Side-chain swaps in a minibinder against a phage portal protein

The target is a phage portal protein.

Target sequence: MSSLNAFLHPIQVENQEVIVSNRFLEGGKPVPFIIRPISEKENGQLIKKYTRKDRSGRDILDRTEYAHALVASAVVFPELSNAELQKKYNVLGETALLTEMLNVGEYALLSQKVSELSGLNQDINKDIDEVKN

Starting binder sequence: SEELSAEEIERLMREYEEFFKELQEIVEKALDGSDGNEKIRTKAIKLLFIIDVAFQVVMYALREALAAQ

The two are predicted to dock like this:
């Protein structure tokens, strides 16, 4: 019988450095983003935040804003809440800063790494079969 | 050269667009039919996120390859 000790002392998933772009330099060297894994609890909170009810009481998720918020919440560095950064890009809020700061390809790379670090993209075909029922 | 031609890249772009659209529609149907089943709803939402990420990565790579022609 396995003990609970493994769950008391898990190997933690470490933050990851991602060189998103060669445009963000310090001393001529690219400065990486730092991302963290998103917990199931955090993902559920984001889904709830971007879900509203229609007239029938049916849930409507703003999938675009949910997706942007998920990626932004995973960014540890740069600090997207930094007021000087938000002023530089003329935006208010972490999600707006991230989507303003990055080109399409840079954002796609970051999103991919966030998905991988959080284990969201494991067996896609199996998961599709399960939701098809 | 062994690199793909512009025509081959454009064909792959169309094929991937159709493929991801089909996947998205399957999962969207499951999401729409998930009333009262939070396990299926949550899984469908995660899948739609993953499908969109994969689609954007693939399409961006193909657009970059096309621009390099």
């Amino acid at each position: 019988m396995s003990s609970l000790n493994a769950f008391l002392h898990p190997i933690q998933v470490e933050n990851q450095e991602v060189i998103v772009s060669n445009r963000f330099l310090e001393g001529g060297k690219p400065v990486p983003f730092i991302i963290r894994p998103i917990s199931e609890k955090e993902n559920g909170q984001l889904i709830k935040k971007y879900t509203r009810k229609d007239r029938s009481g049916r849930d409507i998720l703003d999938r675009t804003e949910y997706a942007h918020a998920l990626v932004a919440s995973a960014v540890v560095f740069p600090e997207l809440s930094n007021a000087e950064l938000q002023k530089k890009y003329n935006v208010l809020g972490e999600t707006a800063l991230l989507t303003e700061m990055l080109n399409v390809g840079e954002y796609a790379l970051l999103s991919q790494k966030v998905s991988e670090l959080s284990g969201l993209n494991q067996d896609i075909n199996k998961d599709i079969d399960e939701v098809k029922n | 050269s062994e690199e793909l031609s512009a025509e081959e890249i454009e064909r792959l772009m169309r094929e991937y667009e159709e493929f991801f659209k089909e996947l998205q529609e399957i999962v969207e149907k499951a999401l729409d039919g998930s009333d009262g089943n939070e396990k299926i709803r949550t899984k469908a939402i995660k899948l739609l996120f993953i499908i969109d990420v994969a689609f954007q990565v693939v399409m961006y790579a193909l657009r970059e390859a096309l621009a390099a022609q």

All structures and binding effects described here are inferred by computation, not measured.

The first variant swaps Gln24 to Glu in the binder's first helix, and predicted binding is unchanged from the baseline, initially the starting design. Gln24 only grazes target Arg63, whereas Glu forms a salt bridge with it. Binder Glu28 already pairs with that arginine, which may leave little to gain.

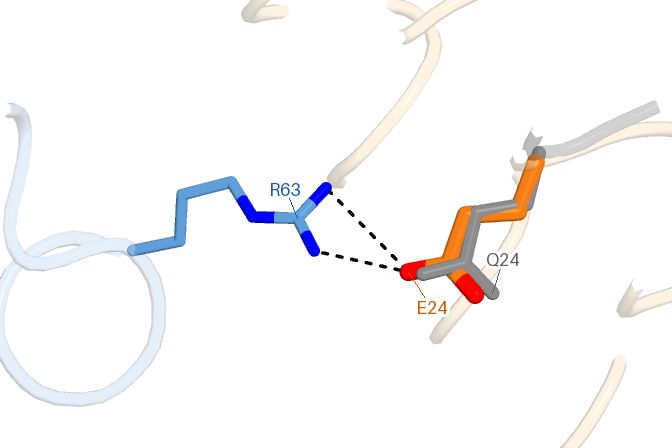
Gln24 to Glu beside target Arg63, with the old side chain gray, the new one orange and target residues blue. In every panel, a dashed line is a polar contact in that particular model; only those that persist from model to model count as bonds in the text.

The predicted affinity conferred by Arg41 to Asn, in the binder's second helix, trails that of the baseline. Arg41 hydrogen-bonds to target Thr51 and lies against target Asp59 in a salt bridge. Asn, shorter and neutral, holds no lasting contact, and binder Ile40 also loses touch with target Val131.

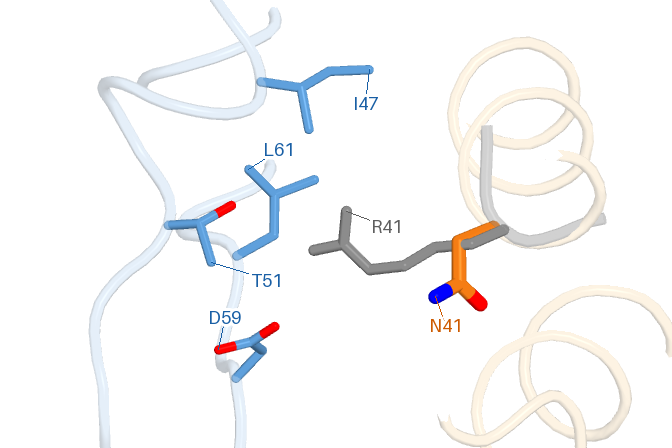
Arg41 to Asn, with target Ile47, Thr51, Asp59 and Leu61.

Phe49 to Leu, also in the second helix, is predicted to loosen binding. The ring sits among target Ala67, Leu70, Val71 and Leu120, while Leu reaches only Ala67 and Leu70. The smaller side chain probably leaves this hydrophobic patch underfilled.

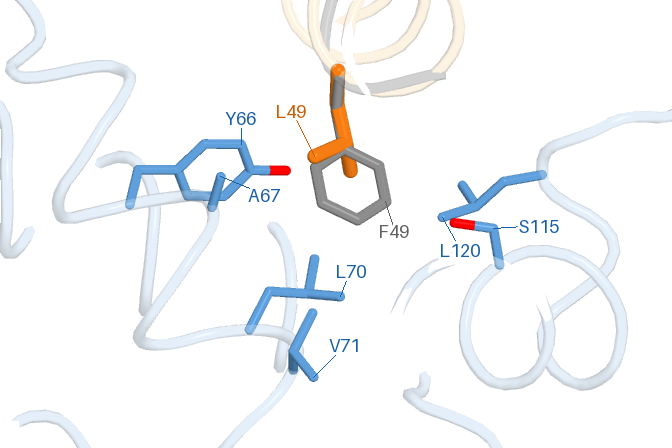
Phe49 to Leu, with target Ala67, Leu70, Val71 and Leu120.

Phe49 to Tyr yields a looser binder in the model. Tyr keeps the ring's contacts and adds a hydrogen bond to the backbone of target Ser111. Burying a hydroxyl in nonpolar surroundings may cost more than that bond returns.

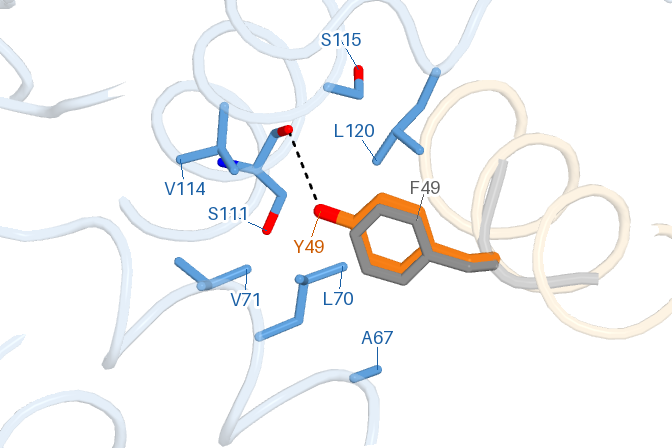
Phe49 to Tyr, with target Leu70, Val71, Ser111 and Leu120.

For Ile50 to Ala, computed binding stays about level with the baseline. Ile50 rests on target Leu120, Asn121 and Ile124, and Ala gives up Leu120. Binder Lys43 and Leu47 gain packing against target Glu130 and Ile124, respectively, while binder Ile40 leaves target Val131. These shifts may offset one another, and the swap is not kept.

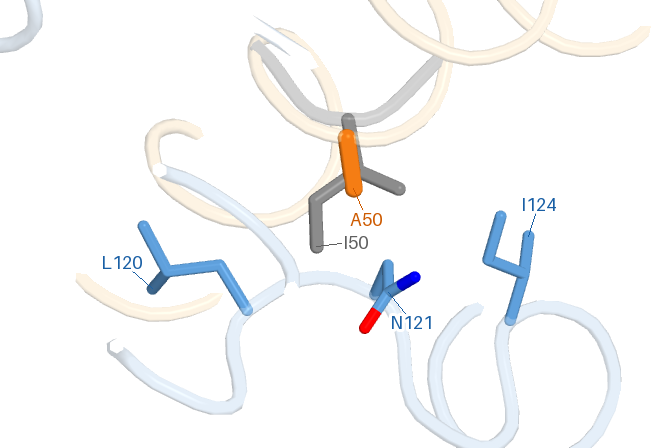
Ile50 to Ala, with target Leu120, Asn121 and Ile124.

The expected affinity with Gln24 to Met roughly equals that of the baseline. Like Gln, Met only brushes target Arg63. Together with the Glu result, this suggests a peripheral position that contributes little.

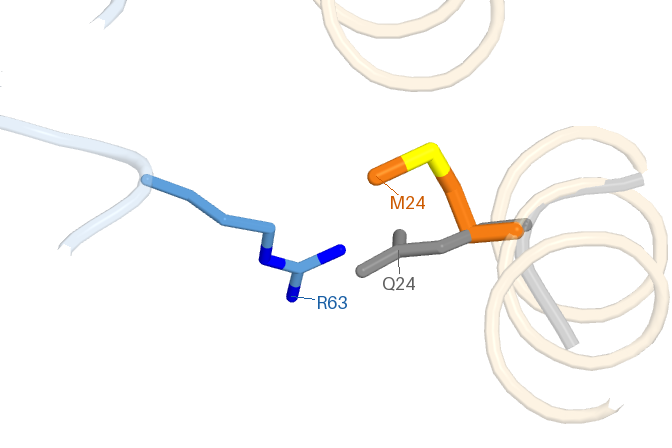
Gln24 to Met, with target Arg63.

Leu48 to Phe, in the second helix, is expected to make the binder looser. Either side chain lies against target Arg63, but with Phe, binder Glu28 loses its packing and salt bridge to that arginine. The bulkier ring may disturb the pairing.

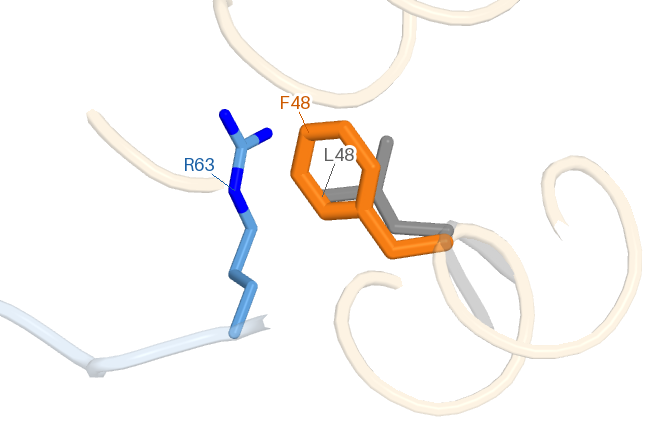
Leu48 to Phe, with target Arg63.

Asp35 to Gln, in the loop between the binder's helices, yields a tighter predicted binder. Asp35 has no persistent partner, whereas Gln settles against target Arg58 and Asp59 and hydrogen-bonds to the Asp59 backbone. Binder Asp52 also gains a salt bridge to target Arg63. A longer, neutral side chain can plausibly approach Asp59 where an acid would be repelled. This variant becomes the baseline.

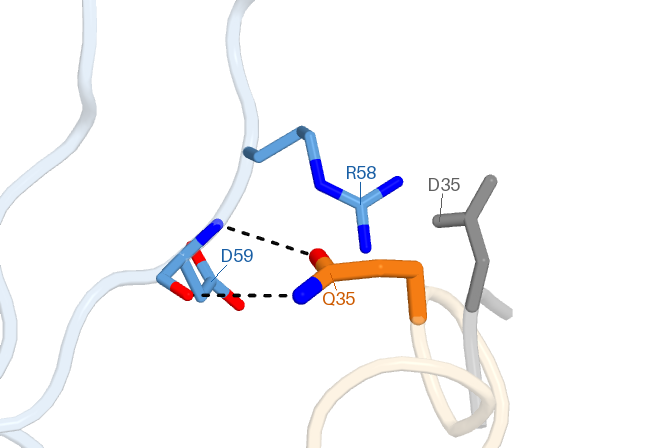
Asp35 to Gln, with target Arg58 and Asp59.

With Ile45 to Thr, in the second helix, predicted binding is greatly weakened relative to the new baseline. Both residues touch target Ile47, Leu61 and Tyr66, and binder Arg41 even regains a salt bridge to target Asp59, so the contacts alone do not explain the drop. The smaller, polar Thr probably suits this hydrophobic cluster poorly.

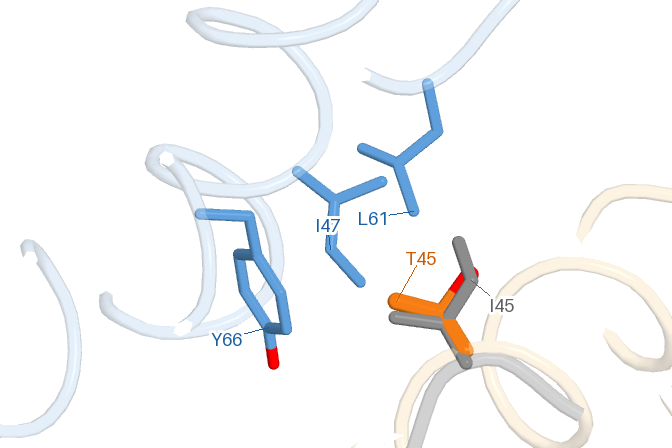
Ile45 to Thr, with target Ile47, Leu61 and Tyr66.

The modelled affinity with Arg41 to Gly falls below that of the baseline. The hydrogen bond to target Thr51 disappears, as do binder Asp32's backbone hydrogen bond to target Arg58, binder Gln35's packing against target Asp59 and binder Asp52's bridge to target Arg63. Binder Leu23 gains contact with target Ile128, apparently too little to compensate. Gly may also destabilize the helix.

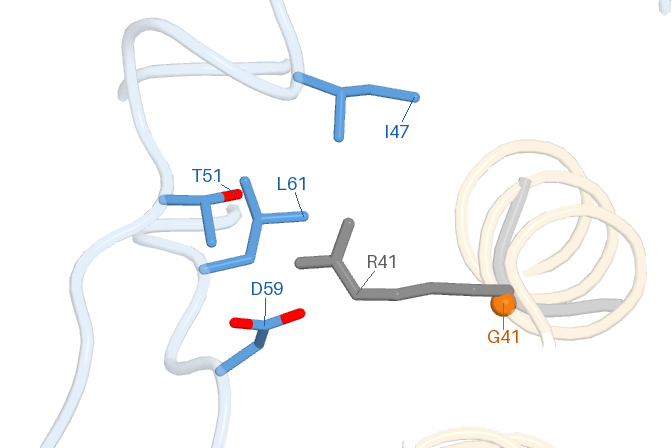
Arg41 to Gly, with target Thr51 and Asp59.

Val53 to Phe, further along the second helix, is predicted to loosen the binder's hold. The ring keeps Val's contacts with target Ser111 and Gln112 and extends to Ser115. Although other contacts form, including binder Gln56 with target Val104, binder Phe49 loses target Ser115 and binder Val57 loses target Gln112. The ring may be crowding its neighbours.

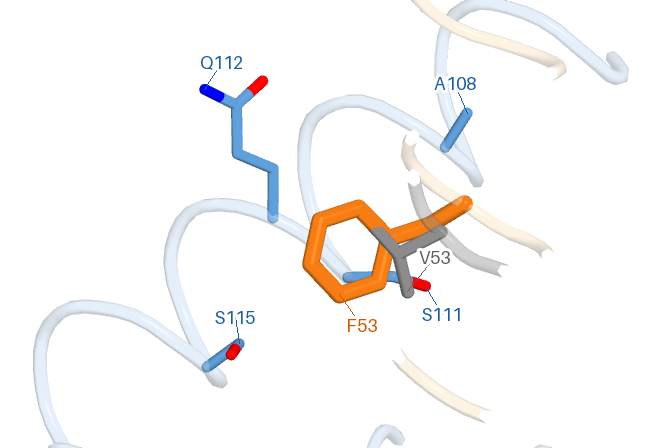
Val53 to Phe, with target Ala108, Ser111, Gln112 and Ser115.

Leu48 to His gives a looser binder by computation. His stays against target Arg63 and adds a hydrogen bond to it, but binder Asp52 loses its bridge to that arginine and binder Phe49 parts from target Ser115. As with Phe, a ring here seems to interfere with the arginine's charge pairing.

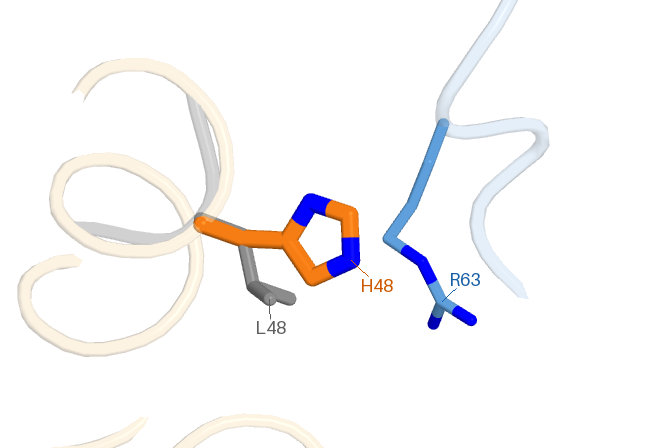
Leu48 to His, with target Arg63.

For Lys43 to Met, in the second helix, the prediction is weaker binding. Lys43 forms salt bridges with target Asp127 and Glu130 and touches Val131. Met lies against target Asp127 and Ile128 but has no charge to offer, which probably accounts for the loss. Binder Ile26, Ala30 and Leu47 also lose contact with target Lys132, Val131 and Asp127, respectively.

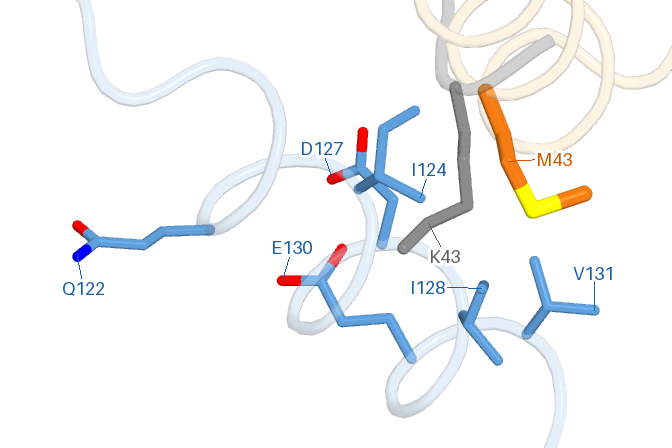
Lys43 to Met, with target Asp127, Ile128, Glu130 and Val131.

The computed affinity with Tyr60 to Phe, late in the second helix, about matches that of the baseline. The ring stays on target Gly105 but leaves Val104, while binder Arg41 gains packing against target Asp59. The hydroxyl appears dispensable, though the baseline keeps Tyr.

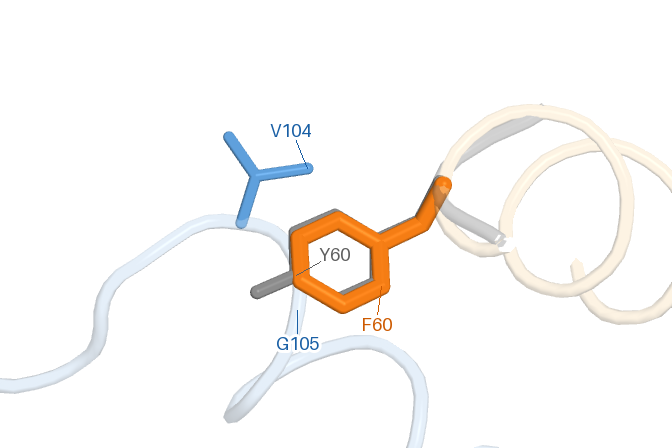
Tyr60 to Phe, with target Val104 and Gly105.

Arg41 to Thr is expected to make binding looser. Thr finds no stable partner, so the hydrogen bond to target Thr51 is lost, and binder Asp52 no longer pairs with target Arg63. Like Asn, Thr is probably too short to reach the target strand.

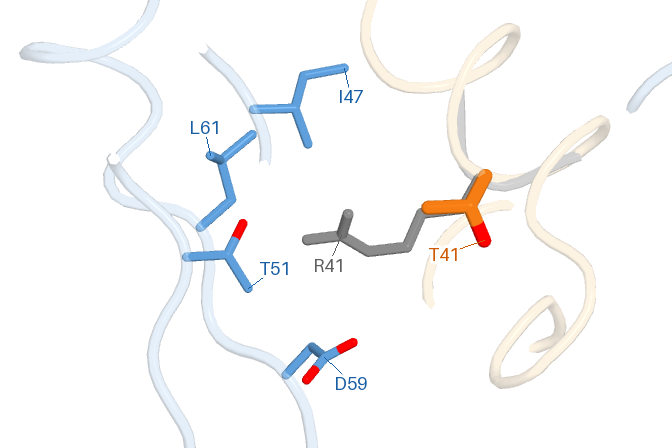
Arg41 to Thr, with target Thr51 and Asp59.

Arg41 to Tyr produces a looser binder in the model. Tyr retains a hydrogen bond to target Thr51 and adds contact with target Ile47. However, binder Gln35 loses its packing and hydrogen bond to target Asp59, and binder Asp52 loses its bridge to target Arg63. Reach alone thus seems insufficient, and arginine's charge or flexibility may also matter.

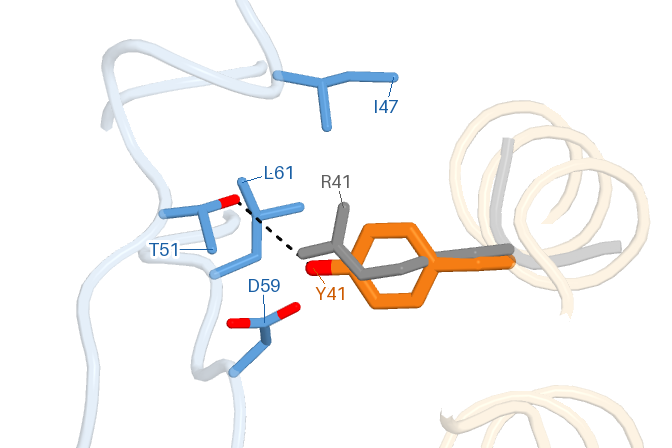
Arg41 to Tyr, with target Ile47, Thr51 and Asp59.

With Ile50 to Val, predicted binding improves on the baseline. Val keeps target Leu120 and Ile124, drops Asn121 and gains nothing, so the contacts offer no clear explanation. Since Ala lost Leu120 and brought no benefit, Val may ease the fit against the target loop while still reaching the hydrophobic side chains. The swap joins Gln35 in the baseline.

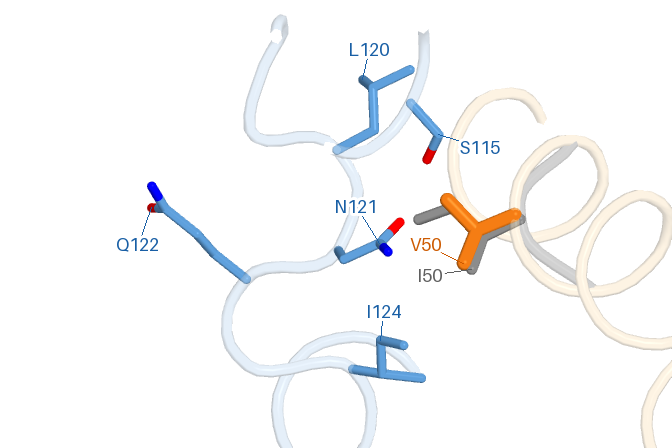
Ile50 to Val, with target Leu120, Asn121 and Ile124.

The predicted affinity conferred by Ile45 to Thr, now made alongside Val50, trails that of the baseline. Target Ile47, Leu61 and Tyr66 again remain in contact, and binder Thr42 newly touches target Ile47. The repeated loss supports the inference that this cluster needs a nonpolar partner.

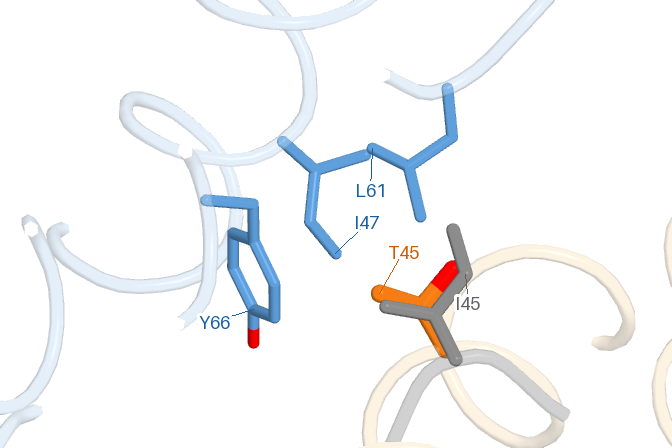
Ile45 to Thr, with target Ile47, Leu61 and Tyr66.

Leu48 to Phe, repeated on this baseline, is predicted to make the binder looser. Phe still meets target Arg63, but binder Asp52 loses its bridge to that arginine and binder Gln35 loses packing against target Asp59. Each ring tried here thus coincides with a broken salt bridge to Arg63.

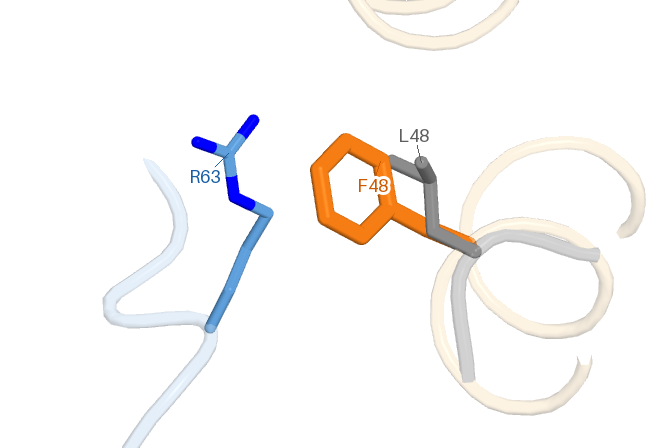
Leu48 to Phe, with target Arg63.

The best design overall carries Asp35 to Gln and Ile50 to Val. It is predicted to bind more tightly than the starting design, and its interface is modelled with confidence.

Final binder sequence: SEELSAEEIERLMREYEEFFKELQEIVEKALDGSQGNEKIRTKAIKLLFVIDVAFQVVMYALREALAAQ

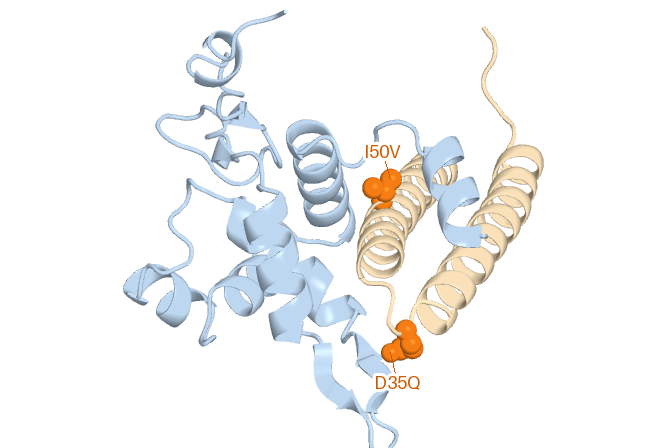
The final complex, with the target pale blue, the binder pale orange, and binder Gln35 and Val50 as orange spheres.

The predictions favor a binder whose second helix carries most of the interface through closely sized nonpolar side chains. Binder Ile45 suits target Ile47, Leu61 and Tyr66, and binder Phe49 suits the patch formed by target Ala67, Leu70, Val71 and Leu120. Val is preferred at binder position 50, against target Leu120 and Ile124, and at position 53, against target Ser111 and Gln112. Binder Leu48 lies against target Arg63 while leaving it free to pair with binder Glu28 and Asp52.

Around this core, the predictions favor long polar side chains: binder Arg41 for target Thr51 and Asp59, binder Lys43 for the acidic target Asp127 and Glu130, and a neutral Gln35 in the binder loop for the target backbone at Asp59. Binder positions 24 and 60 tolerate the swaps tried. The predictions disfavor added polarity at binder positions 45 and 49, a smaller side chain at 49, rings at 48 and 53, and loss of the basic residues at 41 and 43, even where the replacement makes a new contact of its own.